Q: The target is an Lrp/AsnC family transcriptional regulator from Bacillota.

Target sequence: MDILELLKQDARLTAQELAVMTGKTVEEVERVIKQYEQDKVIAGYSAVINWEKAKDDIVIAFIEIRVAPERDRGFEEIAKRIYSYKQVKTCYLMSGSFDIAAIVEGKDLKEVALFVTQKLSTISGVTSTSTHFVLKKYKENELVFEEEEKDQREAIVL

Starting binder: RVSFSERRVRFFRRAFRMFERRVRKGDLSAGELRTLLEQLRYVRAFADRVLPDPAERERYLAILRRYEAVLRRRLRRARRRAQ

Co-folded model of the target and the binder:
Amino acid sequence: MDILELLKQDARLTAQELAVMTGKTVEEVERVIKQYEQDKVIAGYSAVINWEKAKDDIVIAFIEIRVAPERDRGFEEIAKRIYSYKQVKTCYLMSGSFDIAAIVEGKDLKEVALFVTQKLSTISGVTSTSTHFVLKKYKENELVFEEEEKDQREAIVL
Amino acid sequence: RVSFSERRVRFFRRAFRMFERRVRKGDLSAGELRTLLEQLRYVRAFADRVLPDPAERERYLAILRRYEAVLRRRLRRARRRAQ
Repeated sequence: MDILELLKQDARLTAQELAVMTGKTVEEVERVIKQYEQDKVIAGYSAVINWEKAKDDIVIAFIEIRVAPERDRGFEEIAKRIYSYKQVKTCYLMSGSFDIAAIVEGKDLKEVALFVTQKLSTISGVTSTSTHFVLKKYKENELVFEEEEKDQREAIVL
Repeated sequence: RVSFSERRVRFFRRAFRMFERRVRKGDLSAGELRTLLEQLRYVRAFADRVLPDPAERERYLAILRRYEAVLRRRLRRARRRAQ
């Protein structure tokens, strides 16, 4: 398993730990990671946060976006208009029944709904939107959000 | 299956197995043996960081102490042969 695959699973692995796991020197590991960062092979690092457990009011919406690209405006230009909004946390070009998927965050349902109607739906080339509010996150980036803890009622056995 | 603590323990166990394989190789130079002694320090720190069960942690630390003794003896032998 190479450095990229290891960091994908746990980005907090140290260069020393990666060196042991890969058989490389620490210096080589550090050089390789730096090069990946410079080349944008590693595009960034972030935490996967359970906002419900942090007791923060975060509303998340998955938005299906249909576009009509024209000769002077392709999918790429329309997507750039979409993901340039800070509220858009994820933006994908899709196959299938809609063209662009966007994940949007806001403080409440009204804020997200207004953002979609006032900002996304008004982008030239966007023909329709369909907003689906996320009710619960189960898993993201291989991380399960709501693991059940084991029953802690211990029988005393001597 | 994929909690933080379970993932970290799994990575430690992999690191430990990779380290053991390297220790068990024959014909290691003095430089390679010194590198393994450095890696041993990293594996020890890894165990301290990620293993939650004190009994399991101590079992691994005891094994690492034995490997340290083996590596130091092999390093002394390799230095004598290089002279």

Every structure and binding outcome discussed here is a computational prediction, not a measurement.

The first mutant changes the binder's R to Y at position 14, E to Q at position 32 and Y to H at position 42. What happens?

A: Beforehand, R14 in helix 1 touches target M1. In helix 2, E32 has no stable contact, while Y42 lies against target Q16, V20 and V26. Predicted binding is improved, and this mutant becomes the reference, the design that further mutations build on and are compared with. Y14 meets target M21, H42 keeps target Q16 and V20, and Q32 stays free. An aromatic ring plausibly suits the methionine surface, but no single mutation can take the credit.

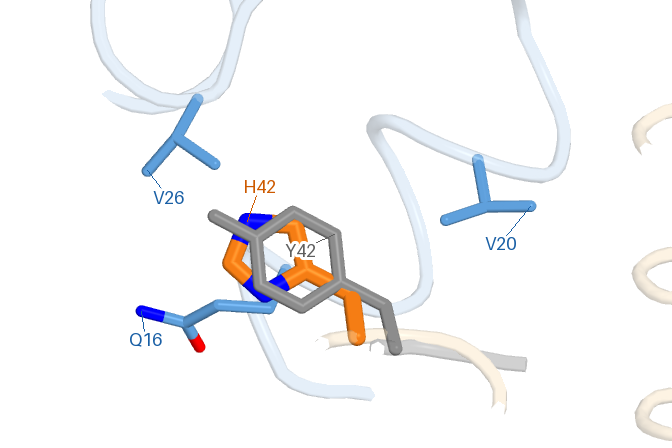
Y to H at binder position 42 near target Q16, V20 and V26, with the old side chain gray, the new one orange and target residues blue. Dashes in these pictures mark polar contacts in a single prediction; the description keeps to bonds found in a majority of the models.

Q: What about F to L at position 11, where the helix 1 phenylalanine touches target M1, L6, Q9, L13 and M21?

A: The modelled interaction gets stronger, and L11 joins the reference. Its contacts narrow to target Q9 and L13. Leucine may fit this largely nonpolar patch more comfortably than a bulky ring, despite touching less of it.

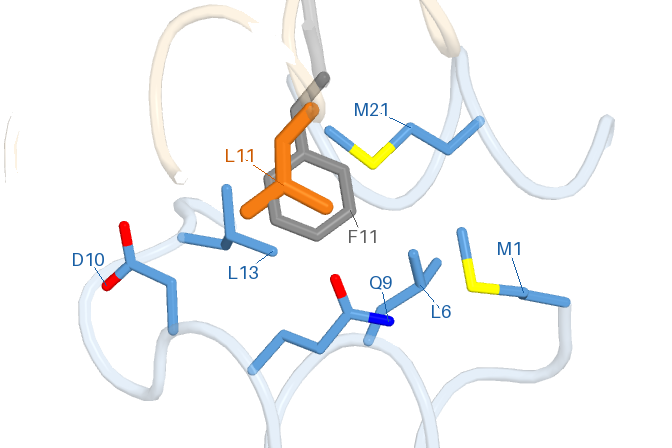
F to L at binder position 11, among target M1, L6, Q9, L13 and M21.

Q: How do Y to N at position 14 and F to V at position 46 fare together?

A: In the reference, Y14 rests on target M1 and M21 and hydrogen-bonds to the M1 backbone, while F46 in helix 2 covers target L13, E17 and M21. Predicted binding is greatly reduced, so the reference stays. The mutant cannot be placed reliably, leaving its contacts unknown. Losing both rings probably removes important nonpolar surface, though their effects cannot be separated.

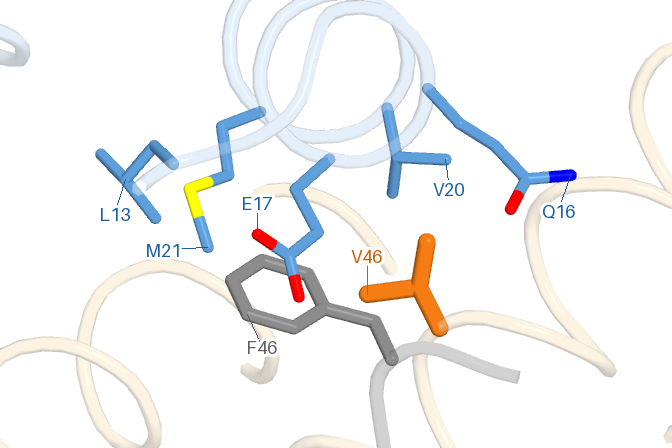
F to V at binder position 46, near target L13, E17 and M21.

Q: Binder S3, in a loop, only grazes target E147. What does S to T at position 3 do?

A: It leaves predicted binding essentially unchanged and is not kept. T3 brushes target Q152 instead, which suggests a peripheral position.

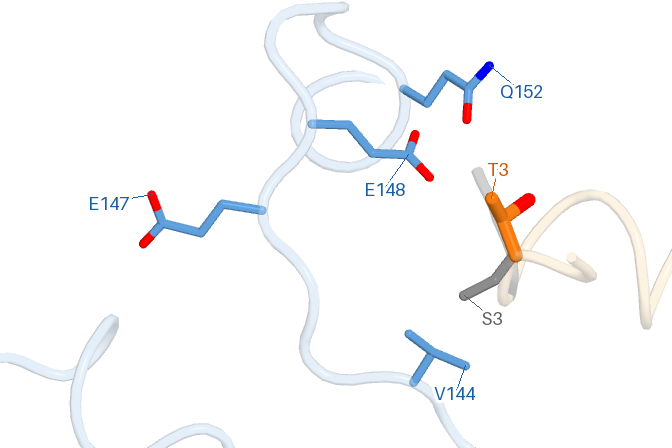
S to T at binder position 3, near target E147 and Q152.

Q: And L to V at position 11 with F to Y at position 46?

A: L11 starts against target Q9 and L13, and F46 against target L13, E17 and M21. The modelled interaction gets much weaker, and neither mutation is retained. V11 touches target L13 and M21, Y46 keeps the same partners, and binder H42 loses target V20. The shorter, beta-branched valine may fit the helix poorly, or the tyrosine hydroxyl may be costly to bury.

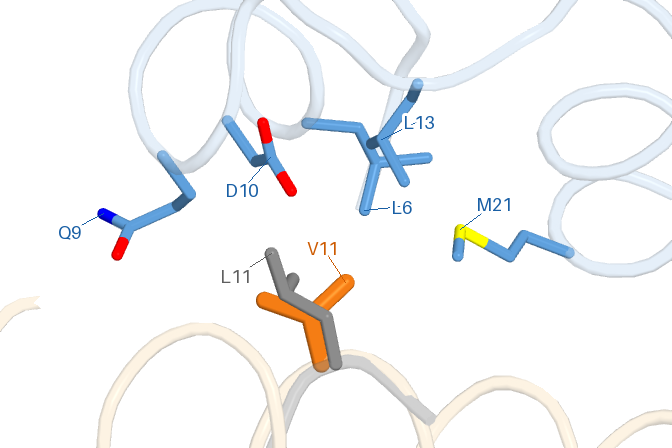
L to V at binder position 11, near target Q9, L13 and M21.

Q: Binder R41, in helix 2, has no lasting contact with the target. What follows from R to V at position 41?

A: Predicted binding is about the same, and the reference stands. V41 is also out of contact, which probably explains the indifference, although binder H42 slips off target V20.

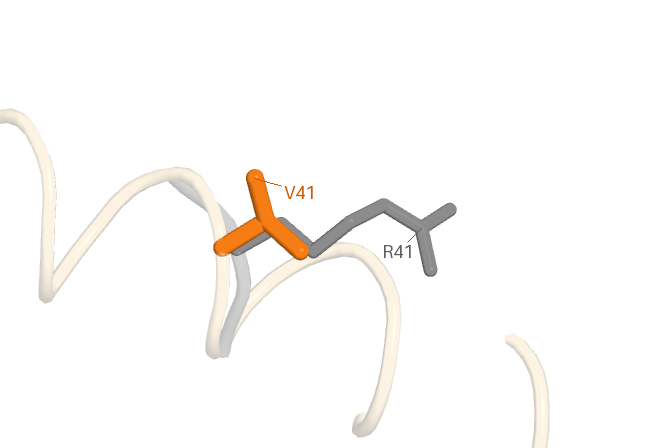
R to V at binder position 41, with no target residue close enough to draw.

Q: Suppose the mutant has D to G at position 27, Q to H at position 39 and I to R at position 63.

A: D27 in a loop and I63 in helix 3 have no regular target partner, while Q39 in helix 2 touches target V20. The modelled interaction holds roughly level, so nothing carries forward. G27 and R63 remain unengaged. H39 reaches target A19, V20 and G23 and hydrogen-bonds to the backbone of target K24, and binder R22 gains target G23. However, binder R7 and L11 stop nestling against target Q9, and binder H42 leaves target V20. Gains and losses may cancel.

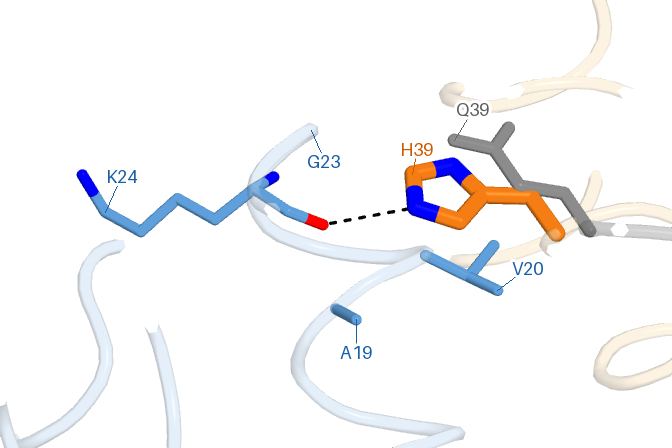
Q to H at binder position 39, near target A19, V20, G23 and K24.

Q: What does Q to H at position 39 do alone, replacing that contact with target V20?

A: Again predicted binding is effectively unchanged, and Q39 stays. H39 and R22 make the same new contacts, while binder L11, H42 and F46 lose target Q9, V20 and L13, respectively. Histidine seems to redistribute contact without a net benefit.

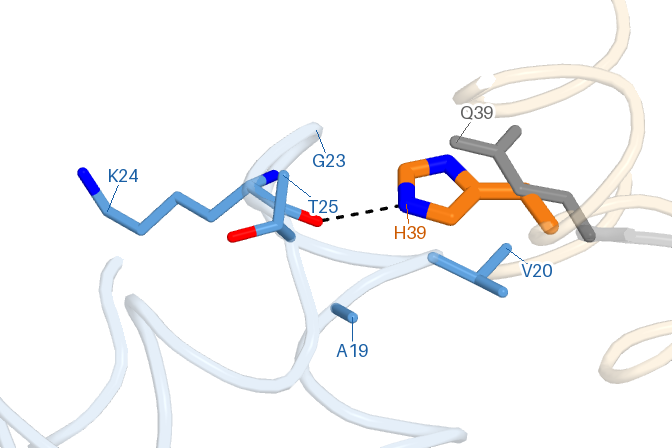
Q to H at binder position 39, beside target A19, V20, G23, K24 and T25.

Q: How about S to T at position 3 with H to L at position 42?

A: S3 skims target E147, and H42 sits against target Q16 and V20. Predicted binding is reduced, so the pair is dropped. T3 makes no stable contact, and L42 keeps both partners. Binder L11 shifts from target Q9 toward D10 and M21, binder R7 no longer rests on target Q9, and binder R8 parts from the like-charged target R12. Since T3 alone is neutral, L42 is the likelier cause, perhaps by shifting how the helices sit.

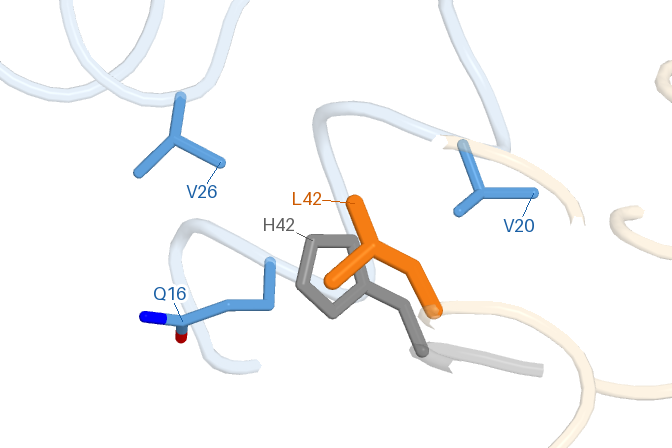
H to L at binder position 42, near target Q16, V20 and V26.

Q: What comes of R to H at position 1, L to P at position 11 and R to Q at position 22?

A: R1, in the opening loop, has no steady partner, L11 touches target Q9 and L13, and R22 in helix 1 hydrogen-bonds to the backbone of target V20. The modelled interaction weakens sharply, and the reference is kept. H1 touches target V144, P11 meets target L13 and M21, and Q22 is disengaged. Binder Y14 loses target M1, and binder R8 loses its salt bridge to target D10. Binder R7 gains one with target E142, but binder R49 approaches the positive target R12. Proline probably distorts helix 1, and the lost R22 bond may add to the damage.

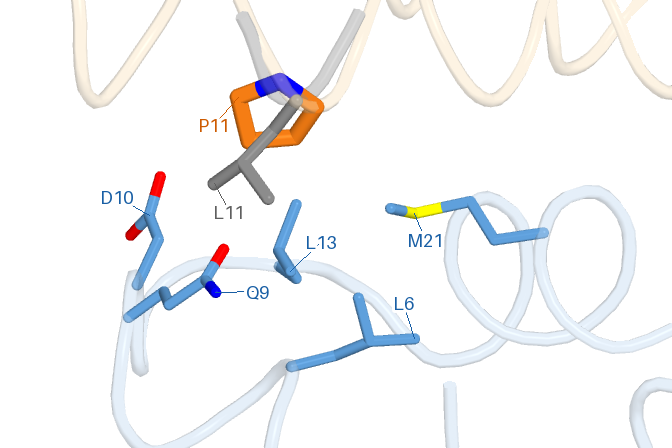
L to P at binder position 11, near target Q9, L13 and M21.

Q: Consider L to F at position 11, Y to A at position 14 and A to L at position 15.

A: On this face of helix 1, L11 contacts target Q9 and L13, Y14 target M1 and M21, and A15 target M21. Predicted binding is heavily reduced, and all are discarded. No trustworthy bound arrangement emerges, so contacts cannot explain it. Removing the tyrosine while enlarging its neighbors might leave both a gap and a clash.

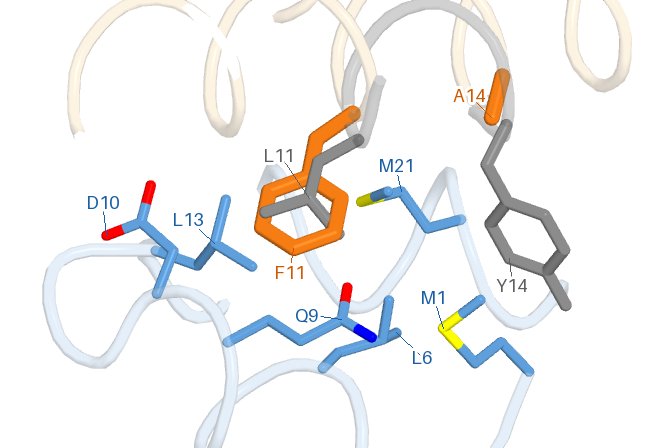
L to F at binder position 11 and Y to A at position 14, near target M1, Q9, L13 and M21.

Q: Binder R22 bonds to the backbone of target V20. What about R to L at position 22 alone?

A: The modelled interaction gets far weaker, so R22 remains. L22 has no stable contact and binder H42 loses target V20, although binder R7 gains a salt bridge to target E142. Leucine's side chain cannot donate a hydrogen bond, suggesting that the arginine anchors this end of helix 1.

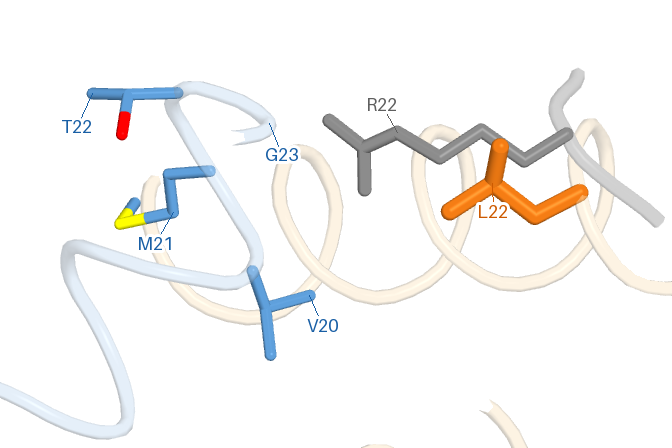
R to L at binder position 22, near target V20, M21, T22 and G23.

Q: And M to Q at position 18, where the helix 1 methionine lightly brushes target V20 and M21?

A: There is no real change in predicted binding, and M18 is retained. Q18 settles against target M21, so a polar side chain of similar length appears tolerable.

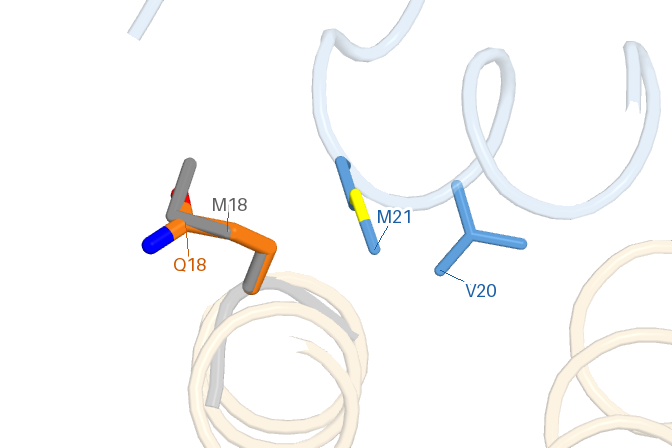
M to Q at binder position 18, near target V20 and M21.

Q: What happens with V to E at position 2 and H to A at position 42?

A: V2, in the opening loop, has no persistent contact, while H42 touches target Q16 and V20. Predicted binding is improved, making this the reference. E2 stays free, and A42 keeps only target Q16. Binder F4 gains target D10 and L143, binder L11 trades target L13 for M21, binder F46 loses target M21, and binder R8 moves away from target R12. The binder may settle with less charge repulsion, but this mutant does not separate the mutations.

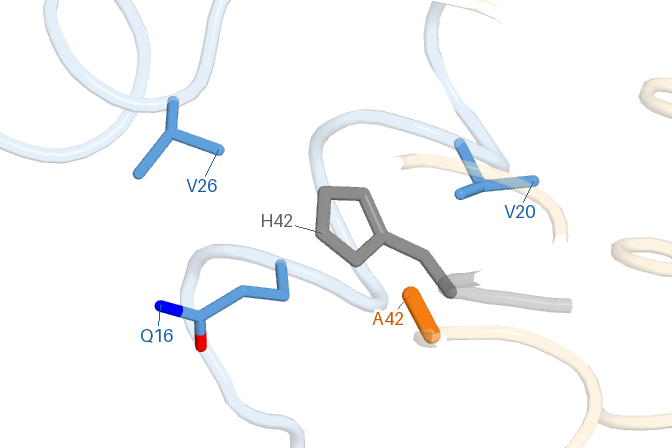
H to A at binder position 42, near target Q16, V20 and V26.

Q: With binder A42 touching only target Q16, what does A to H at position 42 do?

A: The modelled interaction is about as strong as before, so A42 stays. H42 regains target V20 to no evident benefit. This hints that E2 contributes to the preceding gain, perhaps by tempering the binder's positive charge, though no direct contact explains it.

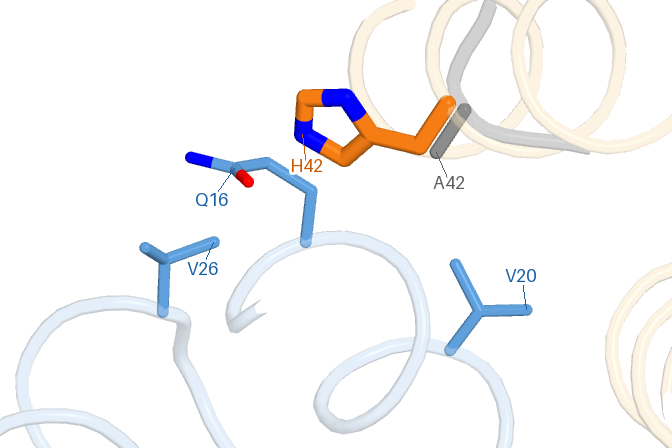
A to H at binder position 42, near target Q16, V20 and V26.

Q: How does a mutant with R to K at position 1, F to W at position 4 and R to N at position 7 fare?

A: R1 now touches target V144. In helix 1, F4 lies on target D10 and L143, while R7 leans on target Q9 and hydrogen-bonds to the backbones of target Q9 and E142. Predicted binding is reduced, and the reference holds. K1 only grazes target K139, W4 loses target L143, and N7 keeps just the bond to target Q9, although binder F46 regains target M21. A looser hold on the target's E142 to V144 loop is a likely reason, with no single mutation to blame.

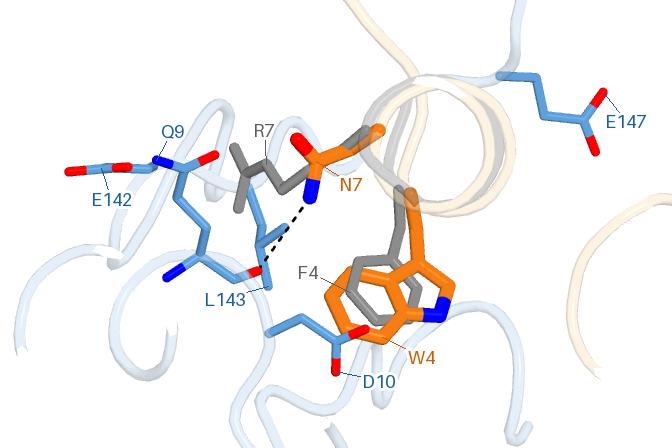
F to W at binder position 4 and R to N at position 7, near target Q9, D10, E142 and L143.

Q: Which design is best overall?

A: The current reference, with V to E at position 2, F to L at position 11, R to Y at position 14, E to Q at position 32 and Y to A at position 42. Its predicted binding is greatly improved over the start, and its interface is modelled with confidence.

Final binder: RESFSERRVRLFRYAFRMFERRVRKGDLSAGQLRTLLEQLRAVRAFADRVLPDPAERERYLAILRRYEAVLRRRLRRARRRAQ

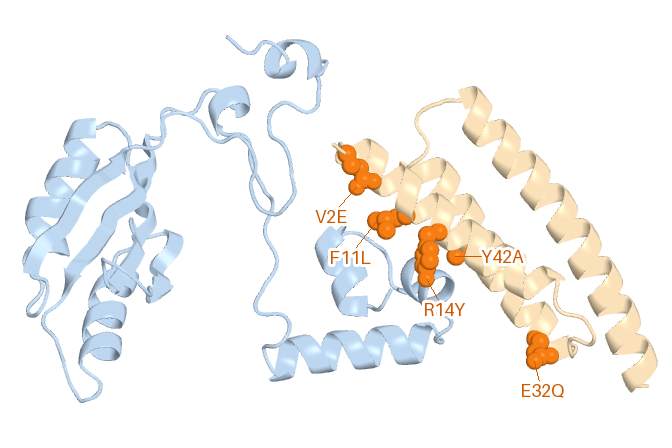
The final complex, with the target pale blue, the binder pale orange and side chains that differ from the start as orange spheres.

Q: What does this target want from a binder?

A: The predictions favor a largely nonpolar face over target M1, L13, V20 and M21. The binder supplies it with leucine at 11, aromatic Y14 and F46, and compact A15 and V43. Arginines surround it: R22 bonds to the backbone of target V20, R7 to the backbones of target Q9 and E142, and R10 to target Q9, while R8 and R49 pair with target D10 and E17. Binder R1 and F4 cover target V144 and L143. Support is most direct for L11 and R22; the rest comes from combined mutations or contacts alone.

Binder positions 3, 18, 39 and 41 tolerate the substitutions tried, and 42 accepts alanine or histidine, with leucine apparently less suitable. The predictions disfavor losing R22 and, less certainly, putting proline or valine at 11, removing the rings at 14 and 46, or loosening the hold on the target loop around L143. Extra contacts alone do not ensure better predicted binding.